Side chains at a nanobody interface with WhiB

The target is the transcription factor WhiB from Streptosporangiaceae.

Target sequence: MTYRSTHSNGHPAFLSAEQVRSRLGGATSLPECVYDPELHTGPRRTIESAEQRAAREQVAREVCADCALRRRCGRYALSVRPSSGVWAGRTAAEIGETTSRVESLEVA

Starting nanobody, numbered sequentially like the target: QLQLVESGGGLVQAGGSMRLSCAASGTGSIRYMGWHRQAPGKQRELVAKIHTYYIRYDDSVKGRFTISRDNTKNTVYLQMNSLKVEDTAVYYCAAITRGSPPREYWGQGTQVTVSS

Structure prediction before any mutation:
Amino acid sequence: MTYRSTHSNGHPAFLSAEQVRSRLGGATSLPECVYDPELHTGPRRTIESAEQRAAREQVAREVCADCALRRRCGRYALSVRPSSGVWAGRTAAEIGETTSRVESLEVA
Amino acid sequence: QLQLVESGGGLVQAGGSMRLSCAASGTGSIRYMGWHRQAPGKQRELVAKIHTYYIRYDDSVKGRFTISRDNTKNTVYLQMNSLKVEDTAVYYCAAITRGSPPREYWGQGTQVTVSS
Repeated sequence: MTYRSTHSNGHPAFLSAEQVRSRLGGATSLPECVYDPELHTGPRRTIESAEQRAAREQVAREVCADCALRRRCGRYALSVRPSSGVWAGRTAAEIGETTSRVESLEVA
Repeated sequence: QLQLVESGGGLVQAGGSMRLSCAASGTGSIRYMGWHRQAPGKQRELVAKIHTYYIRYDDSVKGRFTISRDNTKNTVYLQMNSLKVEDTAVYYCAAITRGSPPREYWGQGTQVTVSS
């Protein structure tokens, strides 16, 4: 496959400025993750050890913690329900746990 | 405003070693620093990047190059060993600052020439 849209993942690191504005709501600044997308989503061609992955994800969390769009990104990530990556300081697994818990409370 | 100054480039024979330095001065909180290179007729490409305790290298330099940082001097180093003619390029230091928006800064570059 010669085409792989960064939009299919939806992570803000791969969004254009227009998409950041529309999907994260009105902001004109680009988030820091656009300057190093692989920090947040993992290397595409390199095998990571568990230690390397943990170090990378911890740095990604720190970048997200300083991000002016963090809260908007968090709301966006809950709607996206990603399968991978660090979004708004949380991993996809953590986001999935939050989404599932909210849905359980709403049904009950 | 951040200013990056590279030093340490020059001519070296294949198999040799060289150490590049990049000193950052001015205002701004640096998130990460790194090295890129541009060979004649090619696009600028990442060589190595350092984010506090997370380091990433291009596959072509793994095991030969080592990036390190002296946070007390805002200086990043690139130790280049087992140099190959293919490593010939202008090497650029880059830094990203924290902020909203974050900003990207580049040095002027230093020539590294590897002769066989």

Every structure and outcome here is a model's prediction, and none is an experimental measurement.

The first candidate carries R56H in CDR2, where the binder's Arg56 forms a salt bridge with target Asp36. With this mutation, the binder is predicted to track the starting design closely. His56 only grazes target Pro43, so the bridge appears dispensable. The starting design remains the template, meaning the best design so far, and a mutation is carried forward only when it improves on that.

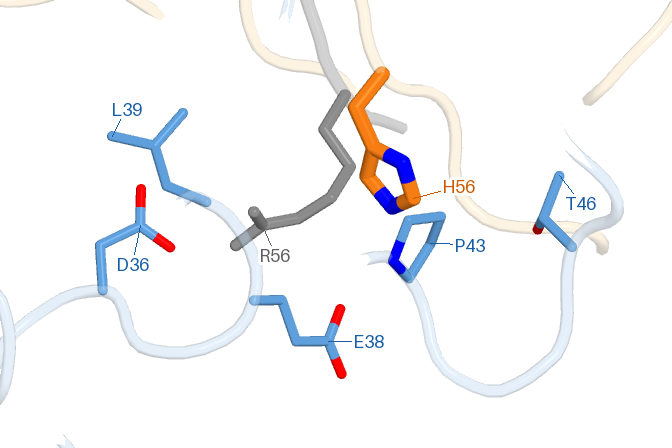
R56H is shown with the old side chain in gray, the new one in orange, and target residues including Asp36 and Pro43 in blue. These views use one predicted model apiece and draw its polar contacts as dashes; some don't hold up in repeat predictions, and the text doesn't count them.

Y54R replaces the binder's Tyr54, a CDR2 residue resting against target Leu39, Ala55 and Arg56. Judged against the template, this candidate's predicted hold is far looser. The model cannot place it reliably. A plausible cause is the exchange of a packed ring for a positive charge beside the target's own arginine.

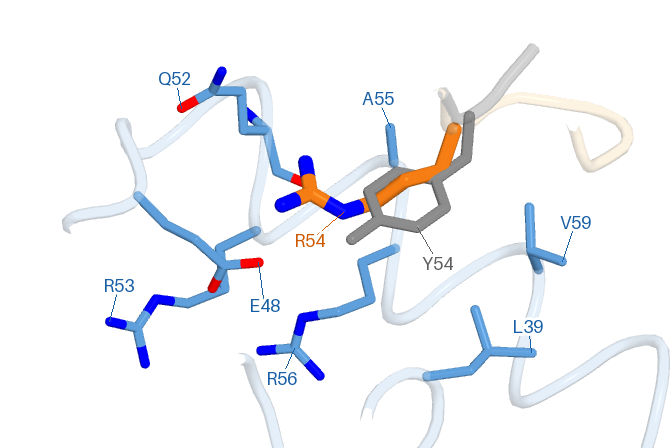
Y54R is laid onto the template's pose near target Leu39, Ala55 and Arg56.

In CDR3, I96L alters the binder's Ile96, which lies against target Tyr35. The mutation strengthens predicted binding and becomes part of the template. Leu96 keeps the Tyr35 contact and also reaches target Glu32. Leucine is the same size as isoleucine but branches farther from the backbone, which probably suits the shape of this surface.

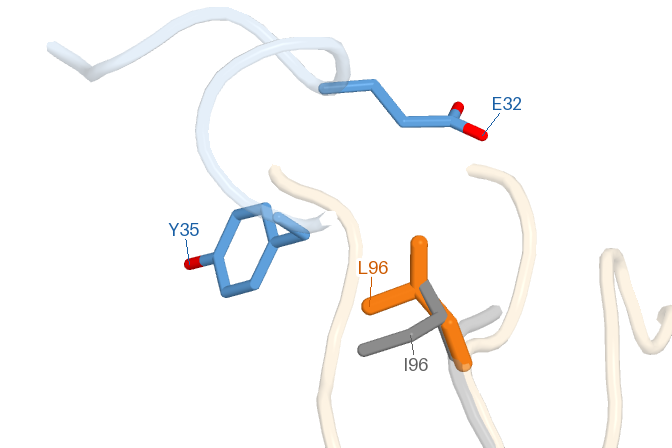
I96L is shown beside target Glu32 and Tyr35.

R31P changes the binder's Arg31 in CDR1, which lies along target Glu32 and Val63 and forms salt bridges with Glu32 and Asp66. Compared with the template, the candidate's computed binding is far worse. No dependable complex emerges. Proline cannot pair with the acidic side chains, and its rigid backbone may also distort the loop.

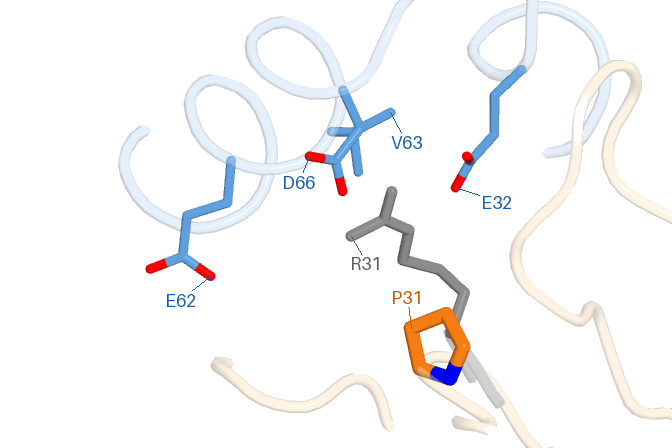
R31P is laid onto the template's pose near target Glu32, Val63 and Asp66.

Next door, Y32V replaces the binder's Tyr32, which hydrogen bonds to the backbone of target Tyr35. With valine here, the binder is expected to perform much like the template. Val32 makes no lasting contact, while binder Arg56 trades its bridge to target Asp36 for packing against Pro43. The tyrosine's hydrogen bond seems to add little, perhaps because water can replace it.

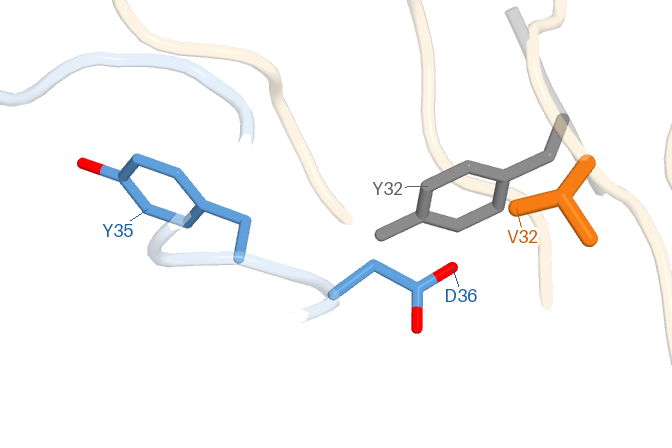
Y32V is shown with target Tyr35 and Asp36.

E104I puts a branched hydrophobic side chain in place of the binder's Glu104, a CDR3 residue that leans on target Tyr35. Against the template, the modelled hold is much looser. The candidate has no trustworthy placement, and the old contact alone does not explain so large a loss. Glutamate may help maintain the loop's shape.

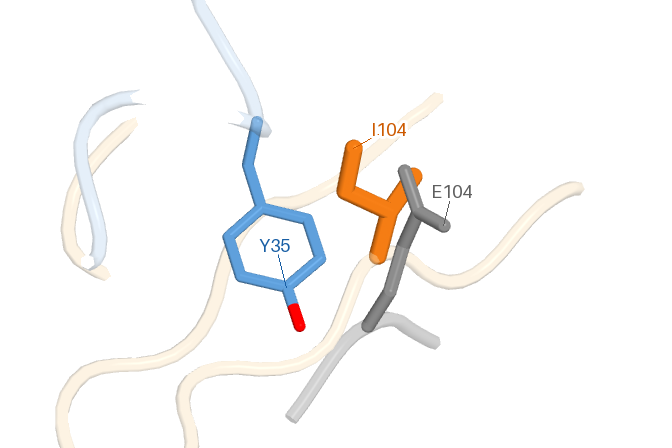
E104I is shown beside target Tyr35.

Y54W enlarges the ring of the binder's Tyr54, which sits against target Leu39, Ala55 and Arg56. The mutation leaves predicted binding essentially unchanged. Trp54 meets target Glu38, Leu39 and Arg56. Elsewhere, binder His51 and Arg56 lose their polar links to target Asp36, and binder Leu96 parts from target Glu32. Another aromatic ring apparently serves here, though any benefit may be offset by those losses.

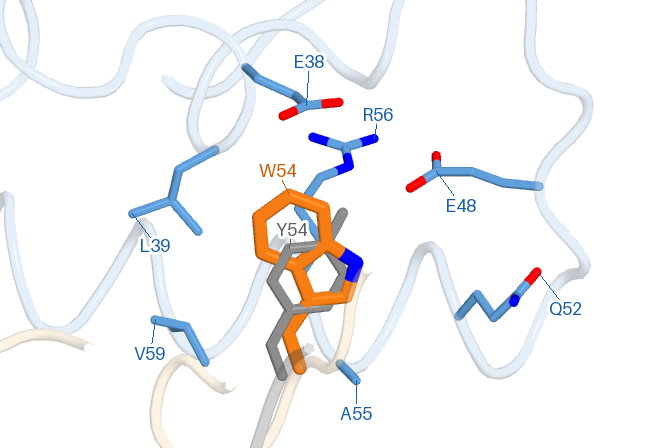
Y54W is shown among target Glu38, Leu39, Ala55 and Arg56.

R31N substitutes a short, neutral amide for the binder's Arg31, the partner of target Glu32, Val63 and Asp66. Assessed against the template, its predicted binding is far worse. Asn31 hydrogen bonds to Glu32, but the salt bridges and packing are gone, and binder Tyr54 loses touch with target Ala55. Polarity alone seems a poor substitute for arginine's charge and reach.

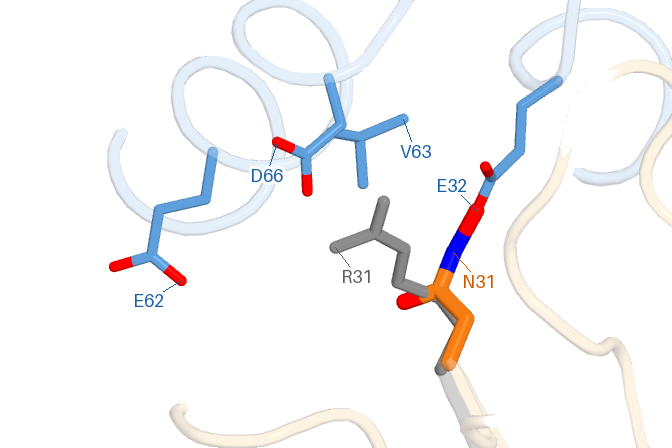
R31N is shown with target Glu32, Val63 and Asp66.

P101D introduces an acid at the binder's Pro101, a CDR3 residue that only brushes target Ser29. With this mutation included, the binder is predicted to keep pace with the template. Asp101 touches Ser29 just as lightly, suggesting a position at the rim where the side chain matters little.

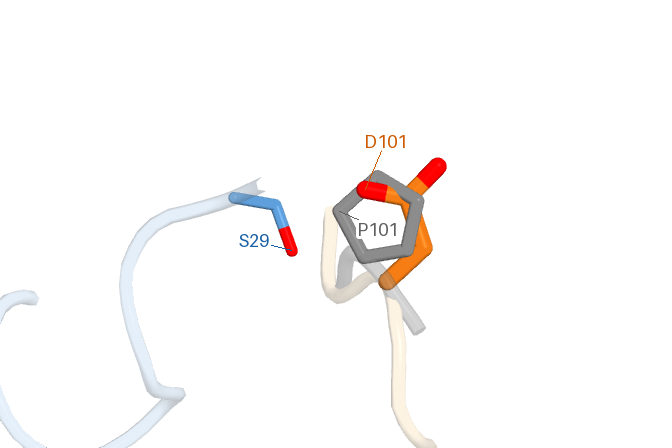
P101D is shown beside target Ser29.

Y53T shrinks the binder's Tyr53 in CDR2, which covers target Gln58, Val59 and Glu62 and hydrogen bonds to Glu62. Relative to the template, the computed hold is neither firmer nor looser. Thr53 merely skims target Ala55 and Val59, and binder Arg56 loses its bridge to target Asp36. A residue can look well connected and yet appear to contribute little overall.

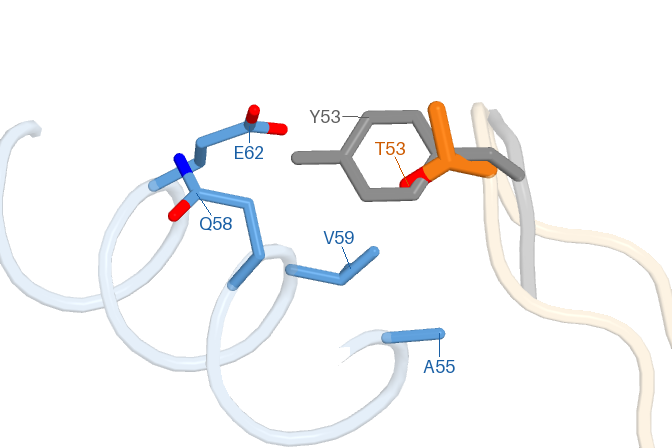
Y53T is shown with target Ala55, Gln58, Val59 and Glu62.

R31G removes the side chain with which the binder's Arg31 engages target Glu32, Val63 and Asp66. The mutation greatly weakens predicted binding, and the model finds no convincing arrangement. Flexible glycine, rigid proline and polar asparagine all fare badly, so the likeliest shared cause is the missing arginine.

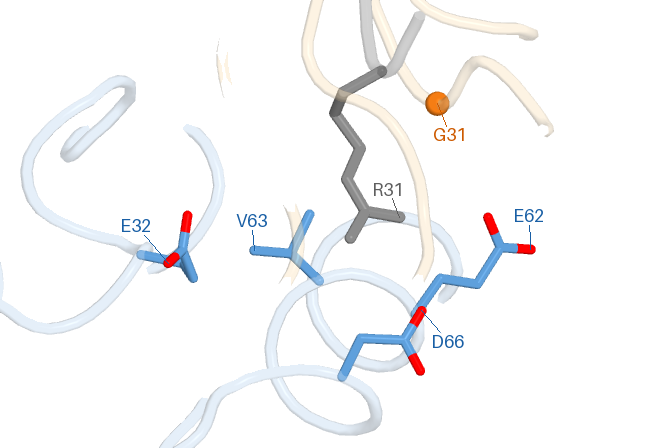
R31G is shown near target Glu32, Val63 and Asp66.

Y54E places a negative charge where the binder's Tyr54 meets target Leu39, Ala55 and Arg56. Set beside the template, the candidate is predicted to bind far worse. Glu54 retains only the contact with target Arg56, and binder Tyr53 comes away from target Gln58. Since either charge does poorly while tryptophan is tolerated, the site probably needs a broad aromatic surface.

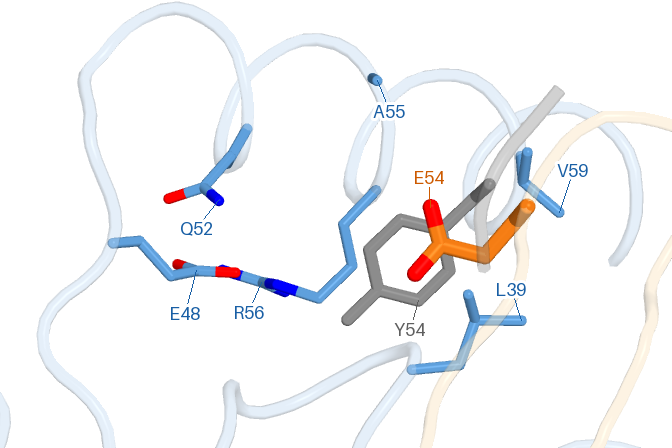
Y54E is shown among target Leu39, Ala55 and Arg56.

The next candidate combines Y54S and R56H. In the template, binder Tyr54 contacts target Leu39, Ala55 and Arg56, while binder Arg56 pairs with target Asp36. With both mutations, the binder is expected to fall far short of the template. Its position on the target is too uncertain to assign contacts. R56H alone changes little in the starting design, which points to the lost ring, although Y54S is not tested separately.

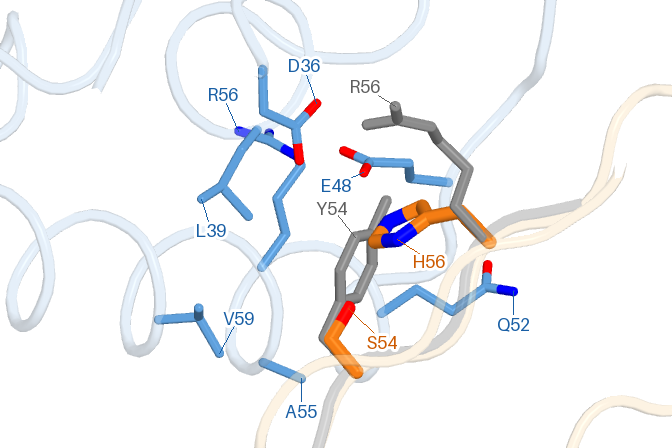
Y54S and R56H are laid onto the template's pose near target Asp36, Leu39, Ala55 and Arg56.

H51Y changes the binder's His51 in CDR2, which hydrogen bonds to target Asp36 and nestles against Leu39 and Val59. Judged against the template, the predicted hold is firmer, and this candidate becomes the new template. Tyr51 keeps the same partners, so their identity does not explain the gain. The larger ring may fill the space over the hydrophobic residues more fully.

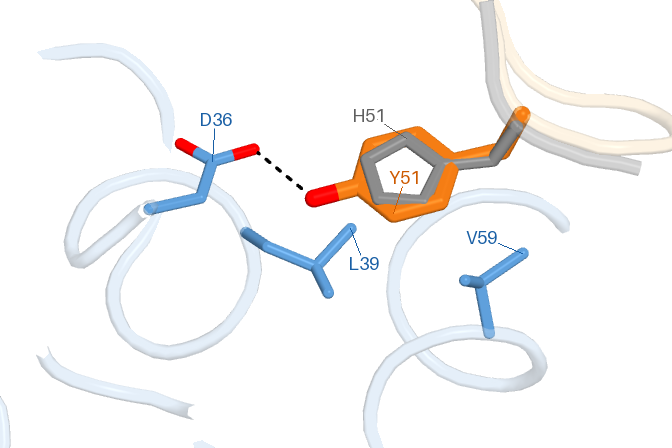
H51Y is shown with target Asp36, Leu39 and Val59.

L96K brings a positive charge to the binder's Leu96, which presses against target Glu32 and Tyr35. The mutation sharply weakens modelled binding. Lys96 hardly reaches Tyr35, and other contacts disappear: binder Arg31 and Lys49 stop packing against target Glu32 and Asp36 respectively, and binder Asp59 loses a hydrogen bond to target Thr46. Despite the nearby acid, this spot seems to prefer nonpolar packing.

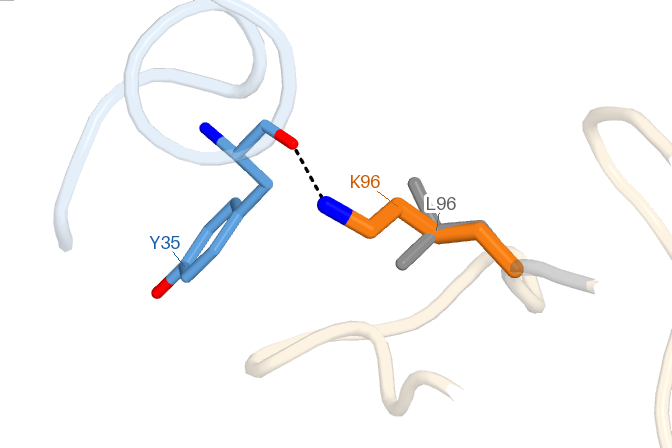
L96K is shown beside target Tyr35, with the template laid onto the candidate's pose.

Y53M puts a flexible, nonpolar chain in place of the binder's Tyr53, which contacts target Gln58, Val59 and Glu62. Compared with the template, its computed binding is about equivalent. Met53 still rests on Gln58 and Val59 but gives up Glu62, and binder Asp59 no longer bonds to target Thr46. As with threonine, the result suggests that the ring and its hydroxyl are optional.

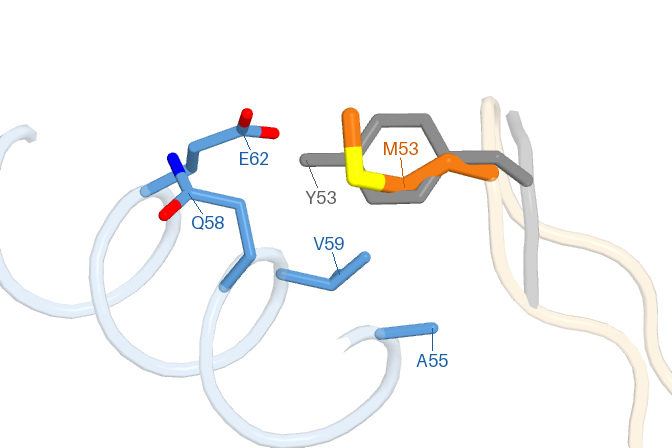
Y53M is shown near target Gln58, Val59 and Glu62.

Y51W and Y53G together enlarge one CDR2 side chain and remove another. Binder Tyr51 hydrogen bonds to target Asp36 and touches Leu39 and Val59, while binder Tyr53 spans target Gln58, Val59 and Glu62. With both included, the binder is predicted to outbind the template, and both are kept. Trp51 lies against Asp36, Leu39 and Val59 without the hydrogen bond, and Gly53 just brushes target Ala55. Binder Lys49 loses its packing against Asp36, and binder Asp59 its bond to target Thr46. Glycine may leave room for the larger ring to settle, but neither mutation is tested alone, so the credit belongs to the pair.

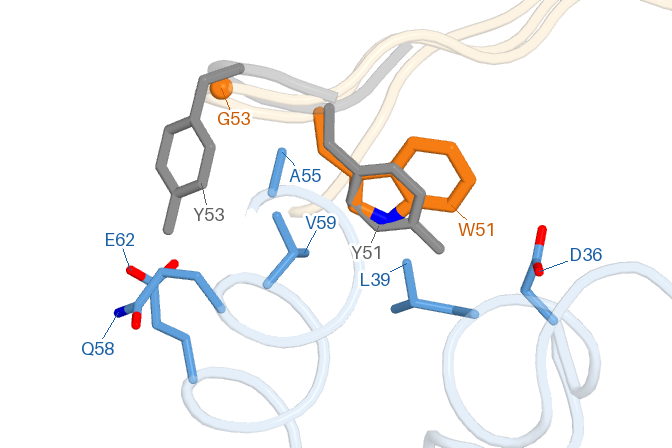
Y51W and Y53G are shown with target Asp36, Leu39, Ala55, Val59 and Glu62.

This candidate is the best of the series. It differs from the start by H51W, Y53G and I96L, is predicted to bind far better, and has a confidently modelled interface.

Its sequence is: QLQLVESGGGLVQAGGSMRLSCAASGTGSIRYMGWHRQAPGKQRELVAKIWTGYIRYDDSVKGRFTISRDNTKNTVYLQMNSLKVEDTAVYYCAALTRGSPPREYWGQGTQVTVSS

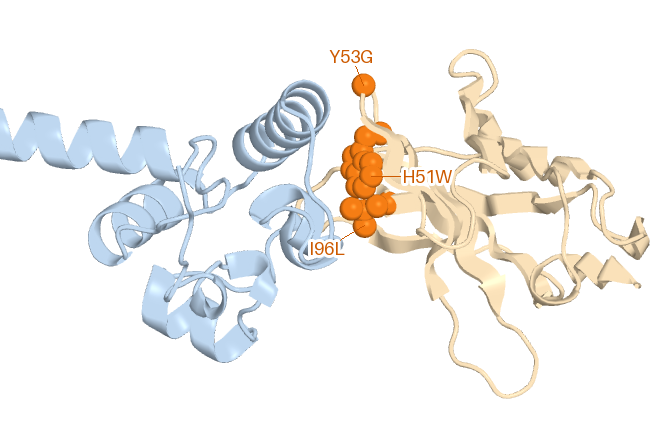
The whole complex is shown with the target in pale blue, the binder in pale orange, and side chains that differ from the start as orange spheres.

On this largely helical surface, the predictions favor a binder that covers the nonpolar patches and meets the acidic residues with long, positive side chains. Binder position 31 calls for arginine, reaching target Glu32 and Asp66. Binder Lys49 and Arg98 add salt bridges to target Asp36 and Asp66 respectively, though neither is varied here. Around target Leu39, the favored side chains are large aromatics: tyrosine or tryptophan at binder position 54, and at position 51 tyrosine or, better, tryptophan paired with Gly53. Against target Tyr35, the binder does best with Leu96, alongside Pro102 and a retained Glu104.

Binder positions 32, 53, 56 and 101 tolerate the single replacements tried, even where a hydrogen bond or salt bridge is lost. The predictions argue against shortening and neutralizing Arg31, putting a charged or probably a small side chain at position 54, and placing lysine at 96 or isoleucine at 104.